# Designing a minibinder for a Knr4/Smi1-like protein

An isoleucine on a loop offers a hydrophobic handle on this target, a Knr4/Smi1-like domain-containing protein from Bacteroidota. The site also includes a glycine-rich loop and aromatic and acidic side chains on strands and a helix. The binder has 63 residues and meets the site with two helices. All structures and binding effects here are computed rather than measured, so they may be mistaken.

Target sequence: MKDFENILIENGWKKHIENSENSSLIFEDIEKMIGFKLPDDYSEYVQNFYGGENFIGNEYIILWDLNDLVEYNQDYEIIQNLKNIIGIGGNGGGEFIGIEYLKDSEYRIVLCPLIGMNEKDFMEIGSSFSDFLMRLQLGKNWFK

Starting binder: MSLKELREIARKSIIKFLKMKKRIKKEGGDYSEYLEELDEEFLEFLREAREYILEEAREEKKK

Predicted structure:
């Protein structure tokens, strides 16, 4: 069913008891800020897991907590500088991991610099949140 | 220093850098080449600092 959840648990991410009333309000704020709905697989992850950071395969990954998404996107000015994207984490070295809305409920996961951020520098690191994690578990590197 | 501590220092540094760039842009002159050079140098510094810390983290996992 959810192979990505096993990947996260194996690498130290922690599940929590969901508070659906607070999560719904936070999701409404997020979707208002970004102008699109979050994809189902990421939505399931971010509602059921605390944020965390660790290696998955060969890459160090930070995934932000649901409660931090609005603040971090605002502080880094991701929404102010880019369209059709939300930052969801980073690599600890000046790049953020984002979910880009493409069209018709299609998405991709990209890596992008926080400094001089520009759509031309998006690097696709997954065709979905699940695929992004699976690529990492399989040992793929995104910096070559 | 821990990876979590480095991550927070890096976050604050990035935010300060972004604010500095906005202030420079508001002053009106042609600083575009200078700002691009600063971006590149700051990104390189962040990547080098990250690699140093990740190398230490990998060595600790070997134990």
């Amino acid at each position: 069913m959810k192979d990505f959840e096993n990947i996260l648990i194996e690498n130290g991410w922690k599940k929590h008891i969901e508070n659906s009333e607070n999560s719904s309000l936070i999701f409404e704020d997020i979707e208002k800020m970004i102008g699109f709905k979050l994809p189902d697989d990421y939505s399931e992850y971010v509602q059921n897991f605390y944020g965390g950071e660790n290696f998955i395969g060969n890459e160090y990954i930070i995934l932000w907590d649901l409660n931090d998404l609005v603040e971090y996107n605002q502080d880094y000015e991701i929404i102010q500088n880019l369209k059709n994207i939300i930052g969801i984490g980073g690599n600890g070295g000046g790049e953020f991991i984002g979910i880009e809305y493409l069209k018709d409920s299609e998405y991709r996961i990209v890596l992008c610099p926080l400094i001089g951020m520009n759509e031309k520098d998006f690097m696709e690191i997954g065709s979905s949140f699940s695929d992004f994690l699976m690529r990492l578990q399989l040992g793929k590197n995104w910096f070559k | 220093m821990s990876l979590k501590e480095l991550r927070e220092i890096a976050r604050k540094s990035i935010i300060k850098f972004l604010k500095m760039k906005k202030r420079i842009k508001k002053e009106g002159g042609d600083y575009s080449e200078y700002l691009e050079e600063l971006d590149e140098e700051f990104l390189e510094f962040l990547r080098e600092a990250r690699e140093y810390i990740l190398e230490e983290a990998r060595e600790e996992k070997k134990k």

Each mutant is made from the best design so far and compared with it. Mutations carry forward only where stated.

Mutant 1. Binder Arg50, on helix 2, forms a salt bridge with target Glu59, hydrogen-bonds to the Asn91 backbone and lies along Asn91, Gly92 and Gly93. Binder Arg58 rests on target Phe55. What does R50I/R58T do? Result: It ranks far lower, and no reliable bound arrangement emerges. Short, branched side chains probably cannot replace the arginines' reach, though the two effects are not separated.

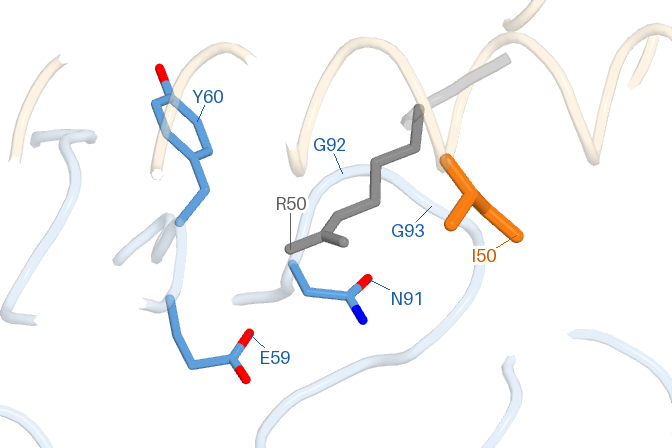
R50I overlaid on the earlier pose, with the old side chain gray, the new one orange, and target Glu59, Tyr60 and Asn91 to Gly93 blue. In every panel, a dashed line is a polar contact in that particular model; only those that persist from model to model count as bonds in the text.

Mutant 2. Binder Glu27, on helix 1, has no consistent contact with the target. How does E27L fare? Result: The ranking is about the same. Leucine finds no partner either, which likely explains why.

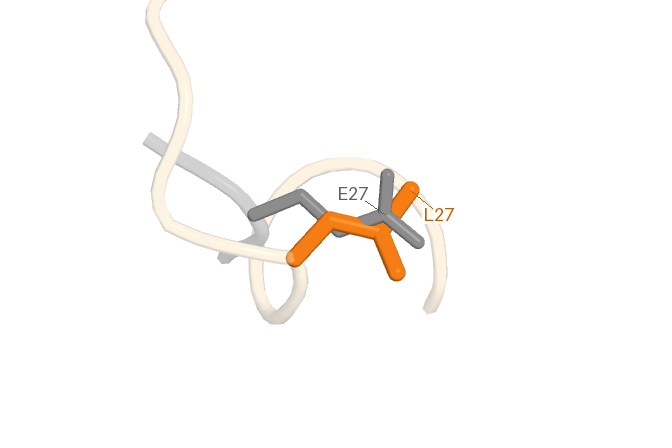
E27L, with no target residue near enough to draw.

Mutant 3. Binder Asp39, on helix 2, sits against the target's loop isoleucine, Ile115. What follows from D39M? Result: The mutation is expected to hurt. Methionine makes no lasting contact, and binder Phe42, Leu43 and Arg50 lose their packing against target Ile115, Pro113 and Asn91, respectively. The longer side chain may unsettle this helix.

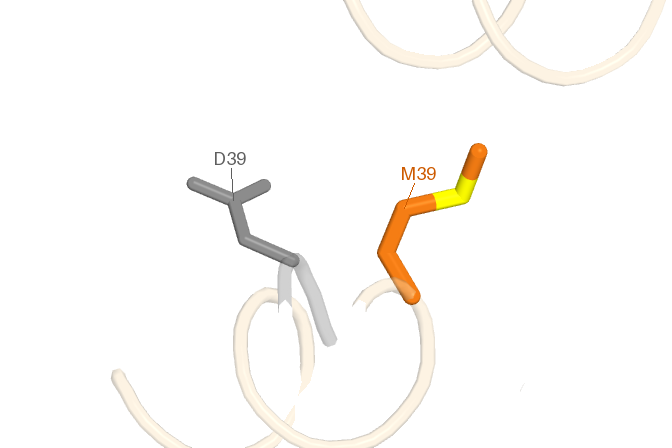
D39M, with the old binder overlaid on the new pose and no target residue in drawing range.

Mutant 4. Binder Asp39 touches target Ile115, while Ala57, further along helix 2, touches target Phe55. What about D39Y/A57Y? Result: This pair ranks lower, and its placement on the target is uncertain. Either bulky ring could crowd the interface.

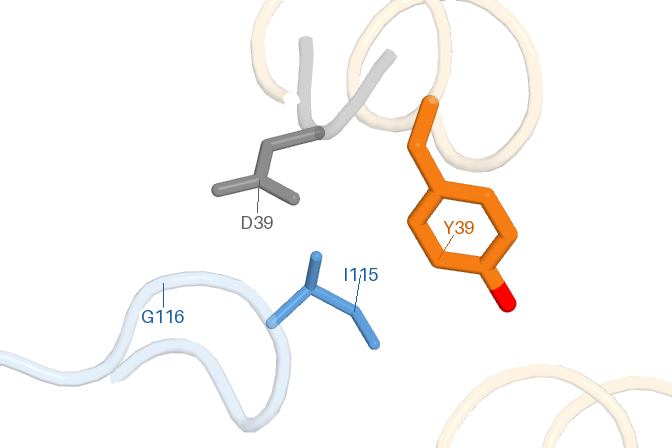
D39Y overlaid on the earlier pose, beside target Ile115 and Gly116.

Mutant 5. On binder helix 1, Ile14 contacts target Tyr76, Leu114 and Ile115, and binder Phe17 also meets Ile115. How does I14M/F17L compare? Result: It ranks lower. No dependable pose is available to explain this. Both positions remain hydrophobic, so shape may matter at one or both.

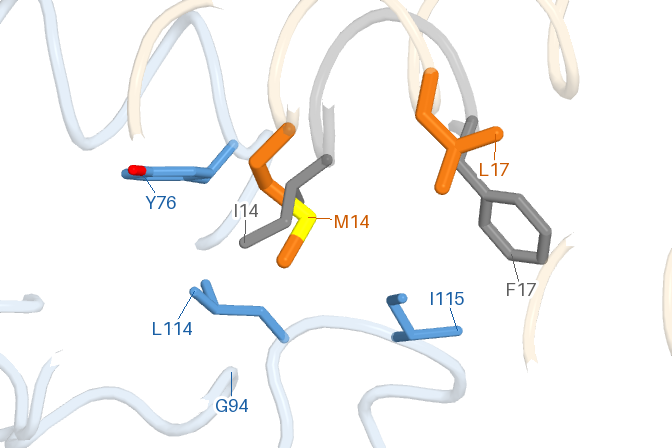
I14M/F17L with target Tyr76, Gly94, Leu114 and Ile115.

Mutant 6. Binder Leu54, on helix 2, lies against the target's strand aromatics Phe55 and Tyr60. What is the effect of L54K? Result: The rank is essentially unchanged. Lysine touches both rings while some contacts shift elsewhere. Its hydrocarbon stem probably stands in for leucine.

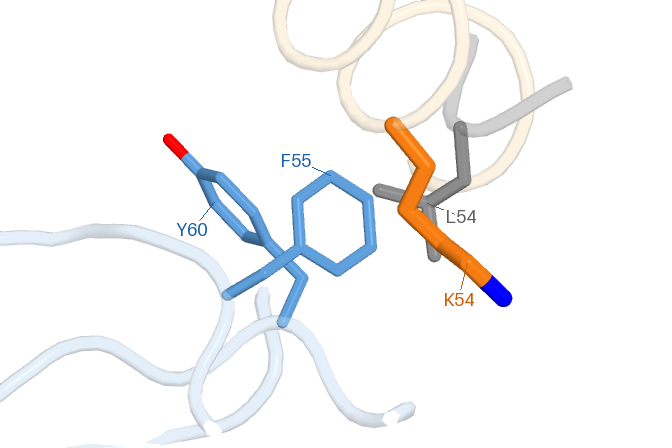
L54K beside target Phe55 and Tyr60.

Mutant 7. Binder Arg7, on helix 1, touches target Ile62 and forms a salt bridge with Glu53, and binder Phe17 meets target Ile115. Where does R7E/F17Q rank? Result: Lower. Glu7 touches target Ile62 and Gly92 but loses the bridge, while Gln17 stays against Ile115. An acid near Glu53, a polar amide against isoleucine, or both could be responsible.

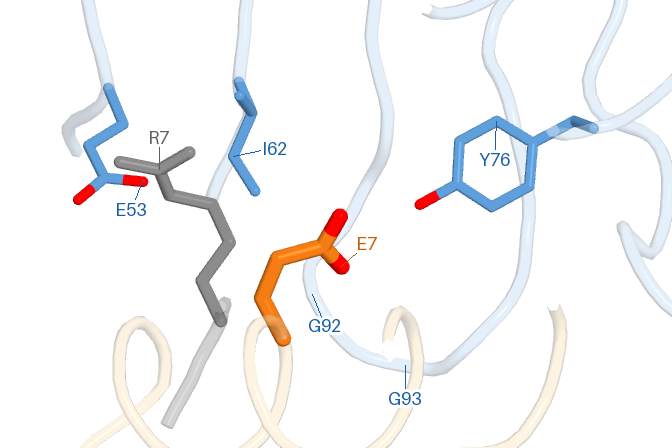
R7E with target Glu53, Ile62, Tyr76, Gly92 and Gly93.

Mutant 8. Binder Asp39 rests against target Ile115. What happens with D39I? Result: It is expected to hurt. Ile39 touches Ile115, but binder Ile14 and Phe42 no longer do, and new contacts at target Gly93 and Tyr60 do not compensate. Together with the methionine and tyrosine mutants, this suggests that a small polar residue here lets its neighbors pack better.

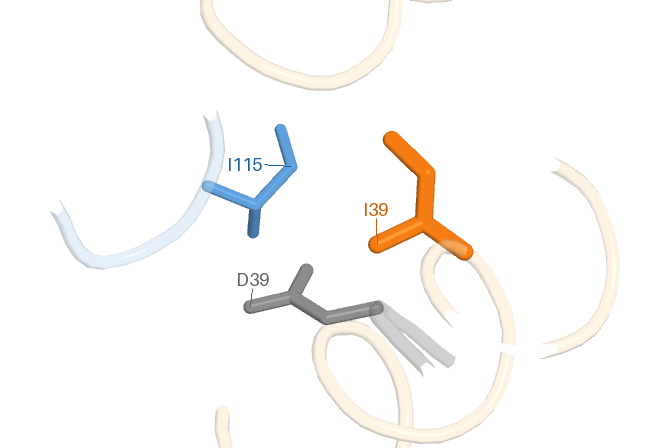
D39I beside target Ile115, with the old binder overlaid on the new pose.

Mutant 9. Binder Phe17 and Leu43 meet target Ile115 from different helices, and Leu43 also touches target Pro113. How does F17Y/L43K fare? Result: It ranks higher, and both mutations carry forward. Both new residues contact Ile115, and Lys43 hydrogen-bonds to its backbone, although binder Arg47 loses a salt bridge with target Glu95. Lysine may suit this loop by combining a nonpolar stem with a donor tip, but neither mutation is tested alone.

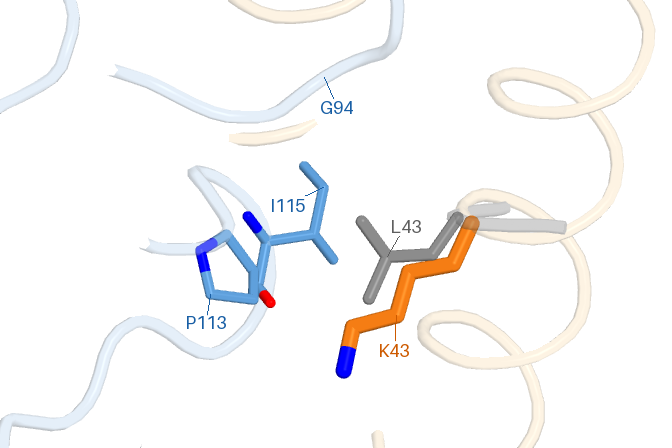
L43K with target Gly94, Pro113 and Ile115.

Mutant 10. Binder Lys22, on helix 1, forms a salt bridge with Glu77 in a target loop. What does K22A do? Result: It makes little difference to the ranking. Alanine loses the contact, suggesting that the bridge adds little, as is common for charge pairs exposed to water.

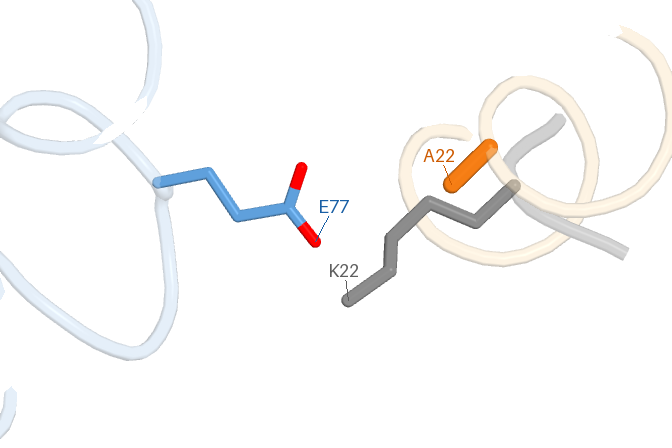
K22A and target Glu77.

Mutant 11. Binder Arg11, on helix 1, lies against the target's helical Tyr72 and Tyr76. What comes of R11H? Result: The mutation is expected to help, and it is kept. Histidine retains both contacts and adds a hydrogen bond to Tyr76. Its compact ring probably fits the tyrosines while presenting a nitrogen for that bond.

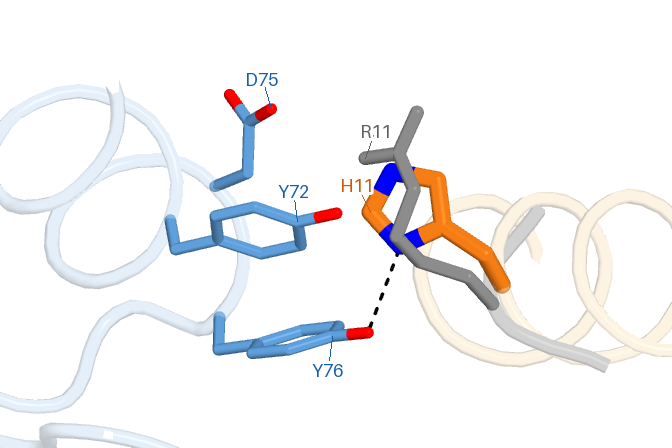
R11H with target Tyr72, Asp75 and Tyr76.

Mutant 12. Binder Arg50 pairs with target Glu59 and follows the glycine-rich loop, bonding to the Asn91 backbone. How does R50S compare? Result: It ranks lower. Serine only grazes Gly92 and Gly93, and both polar interactions vanish, though binder Arg58 gains a hydrogen bond to the backbone of target Asn58. As with isoleucine here, lost reach and charge are the likely cost.

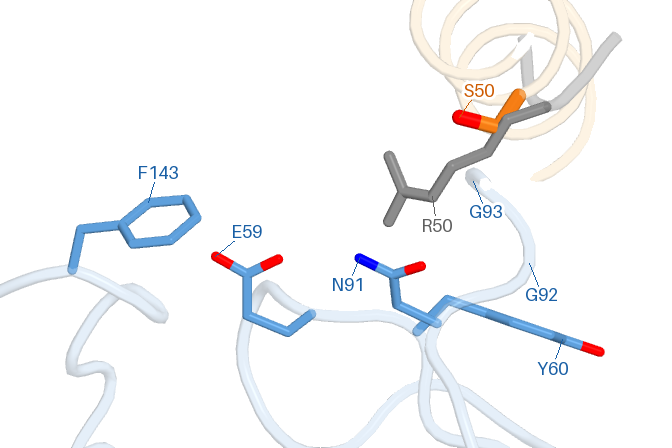
R50S with target Glu59, Tyr60, Asn91 to Gly93 and Phe143.

Mutant 13. Binder Ile15, on helix 1, contacts target Asp75 and Tyr76. What is expected of I15V? Result: Neither help nor harm is apparent. Valine keeps both contacts, so the extra carbon seems dispensable.

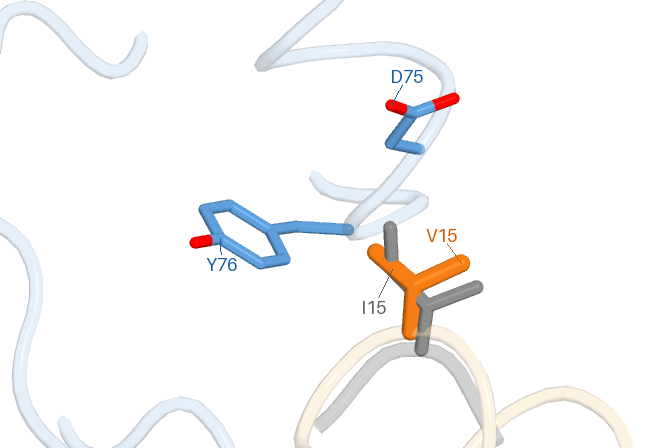
I15V beside target Asp75 and Tyr76.

Mutant 14. Binder Lys61, near the end of helix 2, just brushes target Phe55. Where does K61L rank? Result: Higher, so it joins the best design so far. Leu61 settles against target Glu53 and Asn54, while binder Leu3 gains contact with Glu53 and binder Ile53 with target Tyr60. Leucine may seat this end of the binder more snugly on the strands.

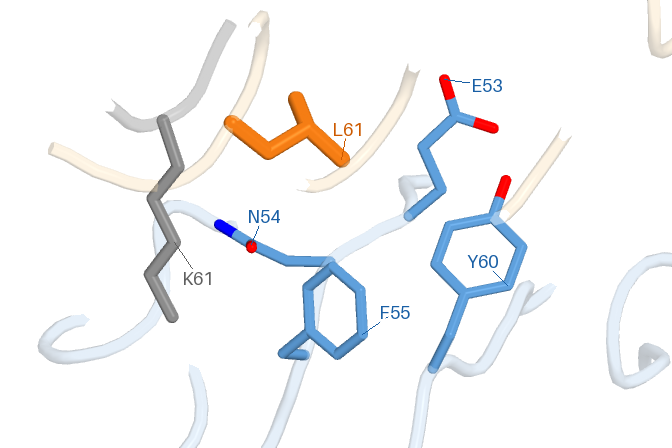
K61L with target Glu53, Asn54, Phe55 and Tyr60.

Mutant 15. Binder Ala57 now touches both target Phe55 and Tyr60. What follows from A57L? Result: The design ranks far lower. Leu57 keeps only Phe55. Binder Leu3, Leu46 and Ile53 lose target Glu53, Gly94 and Tyr60, respectively, while helix 1 picks up other contacts. The larger side chain probably wedges helix 2 out of a close fit.

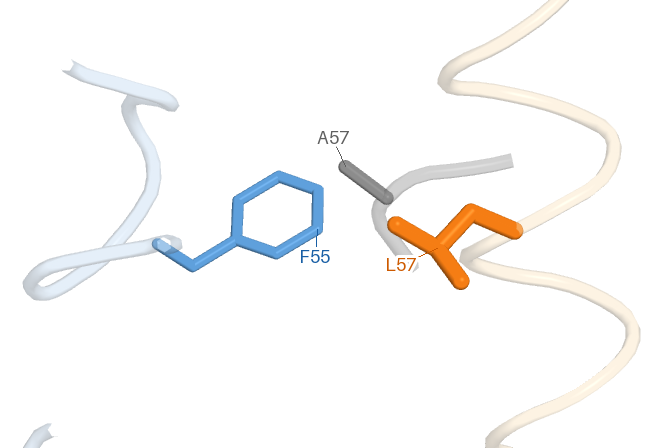
A57L beside target Phe55, with the old binder overlaid on the new pose.

Mutant 16. Binder Ile53, on helix 2, leans on target Tyr60. What does I53T do? Result: It is expected to hurt greatly. Threonine has no stable contact, binder Leu61 loses target Asn54, and helix 1 contacts rearrange. A smaller, more polar side chain likely covers the tyrosine ring poorly.

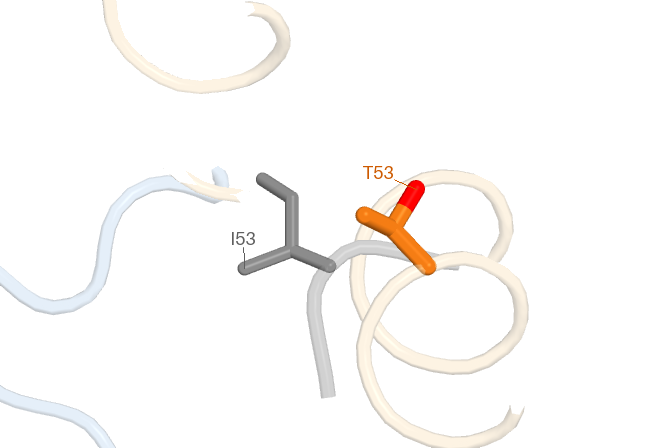
I53T, with the old binder overlaid on the new pose and no target residue close enough to show.

Mutant 17. Binder Lys22 pairs with target Glu77, and binder Arg58 rests on target Phe55. How does K22R/R58L fare? Result: It ranks lower. The salt bridge and the Phe55 contact survive, but binder Leu3, Ile53 and Leu61 lose target Glu53, Tyr60 and Asn54, respectively. The mutated residues' own contacts do not explain the drop, and neither can be singled out.

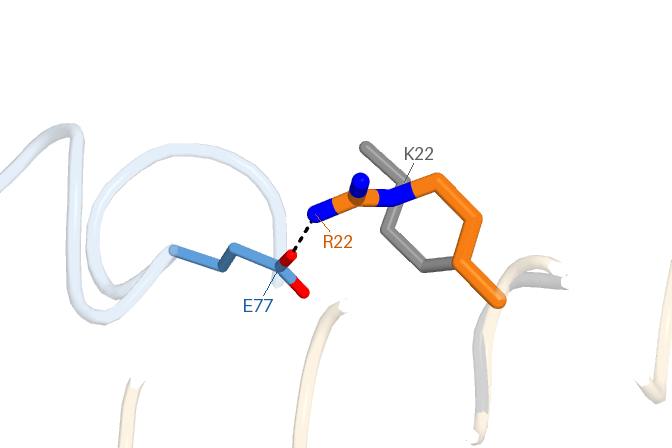
K22R and target Glu77.

The best design overall carries R11H/F17Y/L43K/K61L. It ranks far higher than the start, and its interface is predicted with confidence.

Final binder: MSLKELREIAHKSIIKYLKMKKRIKKEGGDYSEYLEELDEEFKEFLREAREYILEEAREELKK

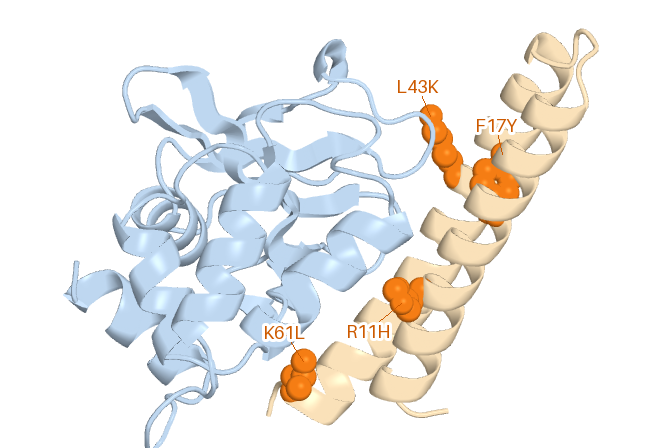
The final complex, with the target pale blue, the binder pale orange and side chains that differ from the start as orange spheres.

At the target's strands, the predictions favor close packing over Phe55 and Tyr60, with a small alanine at binder position 57 and a hydrophobic isoleucine at 53. Position 54 accepts leucine or lysine, and leucine at 61 extends the contact to target Glu53 and Asn54. The glycine-rich loop is best served by a long arginine at binder position 50, which retains its backbone hydrogen bond in the final model, though not its salt bridge.

Against target Tyr72 and Tyr76, the predictions favor a hydrogen-bonding histidine at binder position 11, with aliphatic residues nearby at 14, 15 and 18. Around target Ile115, they favor binder Tyr17 and Lys43 as a pair, alongside Asp39 and Phe42, although the Lys43 hydrogen bond is absent from the final model.

The changes predicted to be worth avoiding are added bulk at binder position 57, a small polar residue at 53, a short side chain at 50 and larger hydrophobic residues at 39. Charge reversal at 7 is also suspect, though it is tested only alongside another mutation.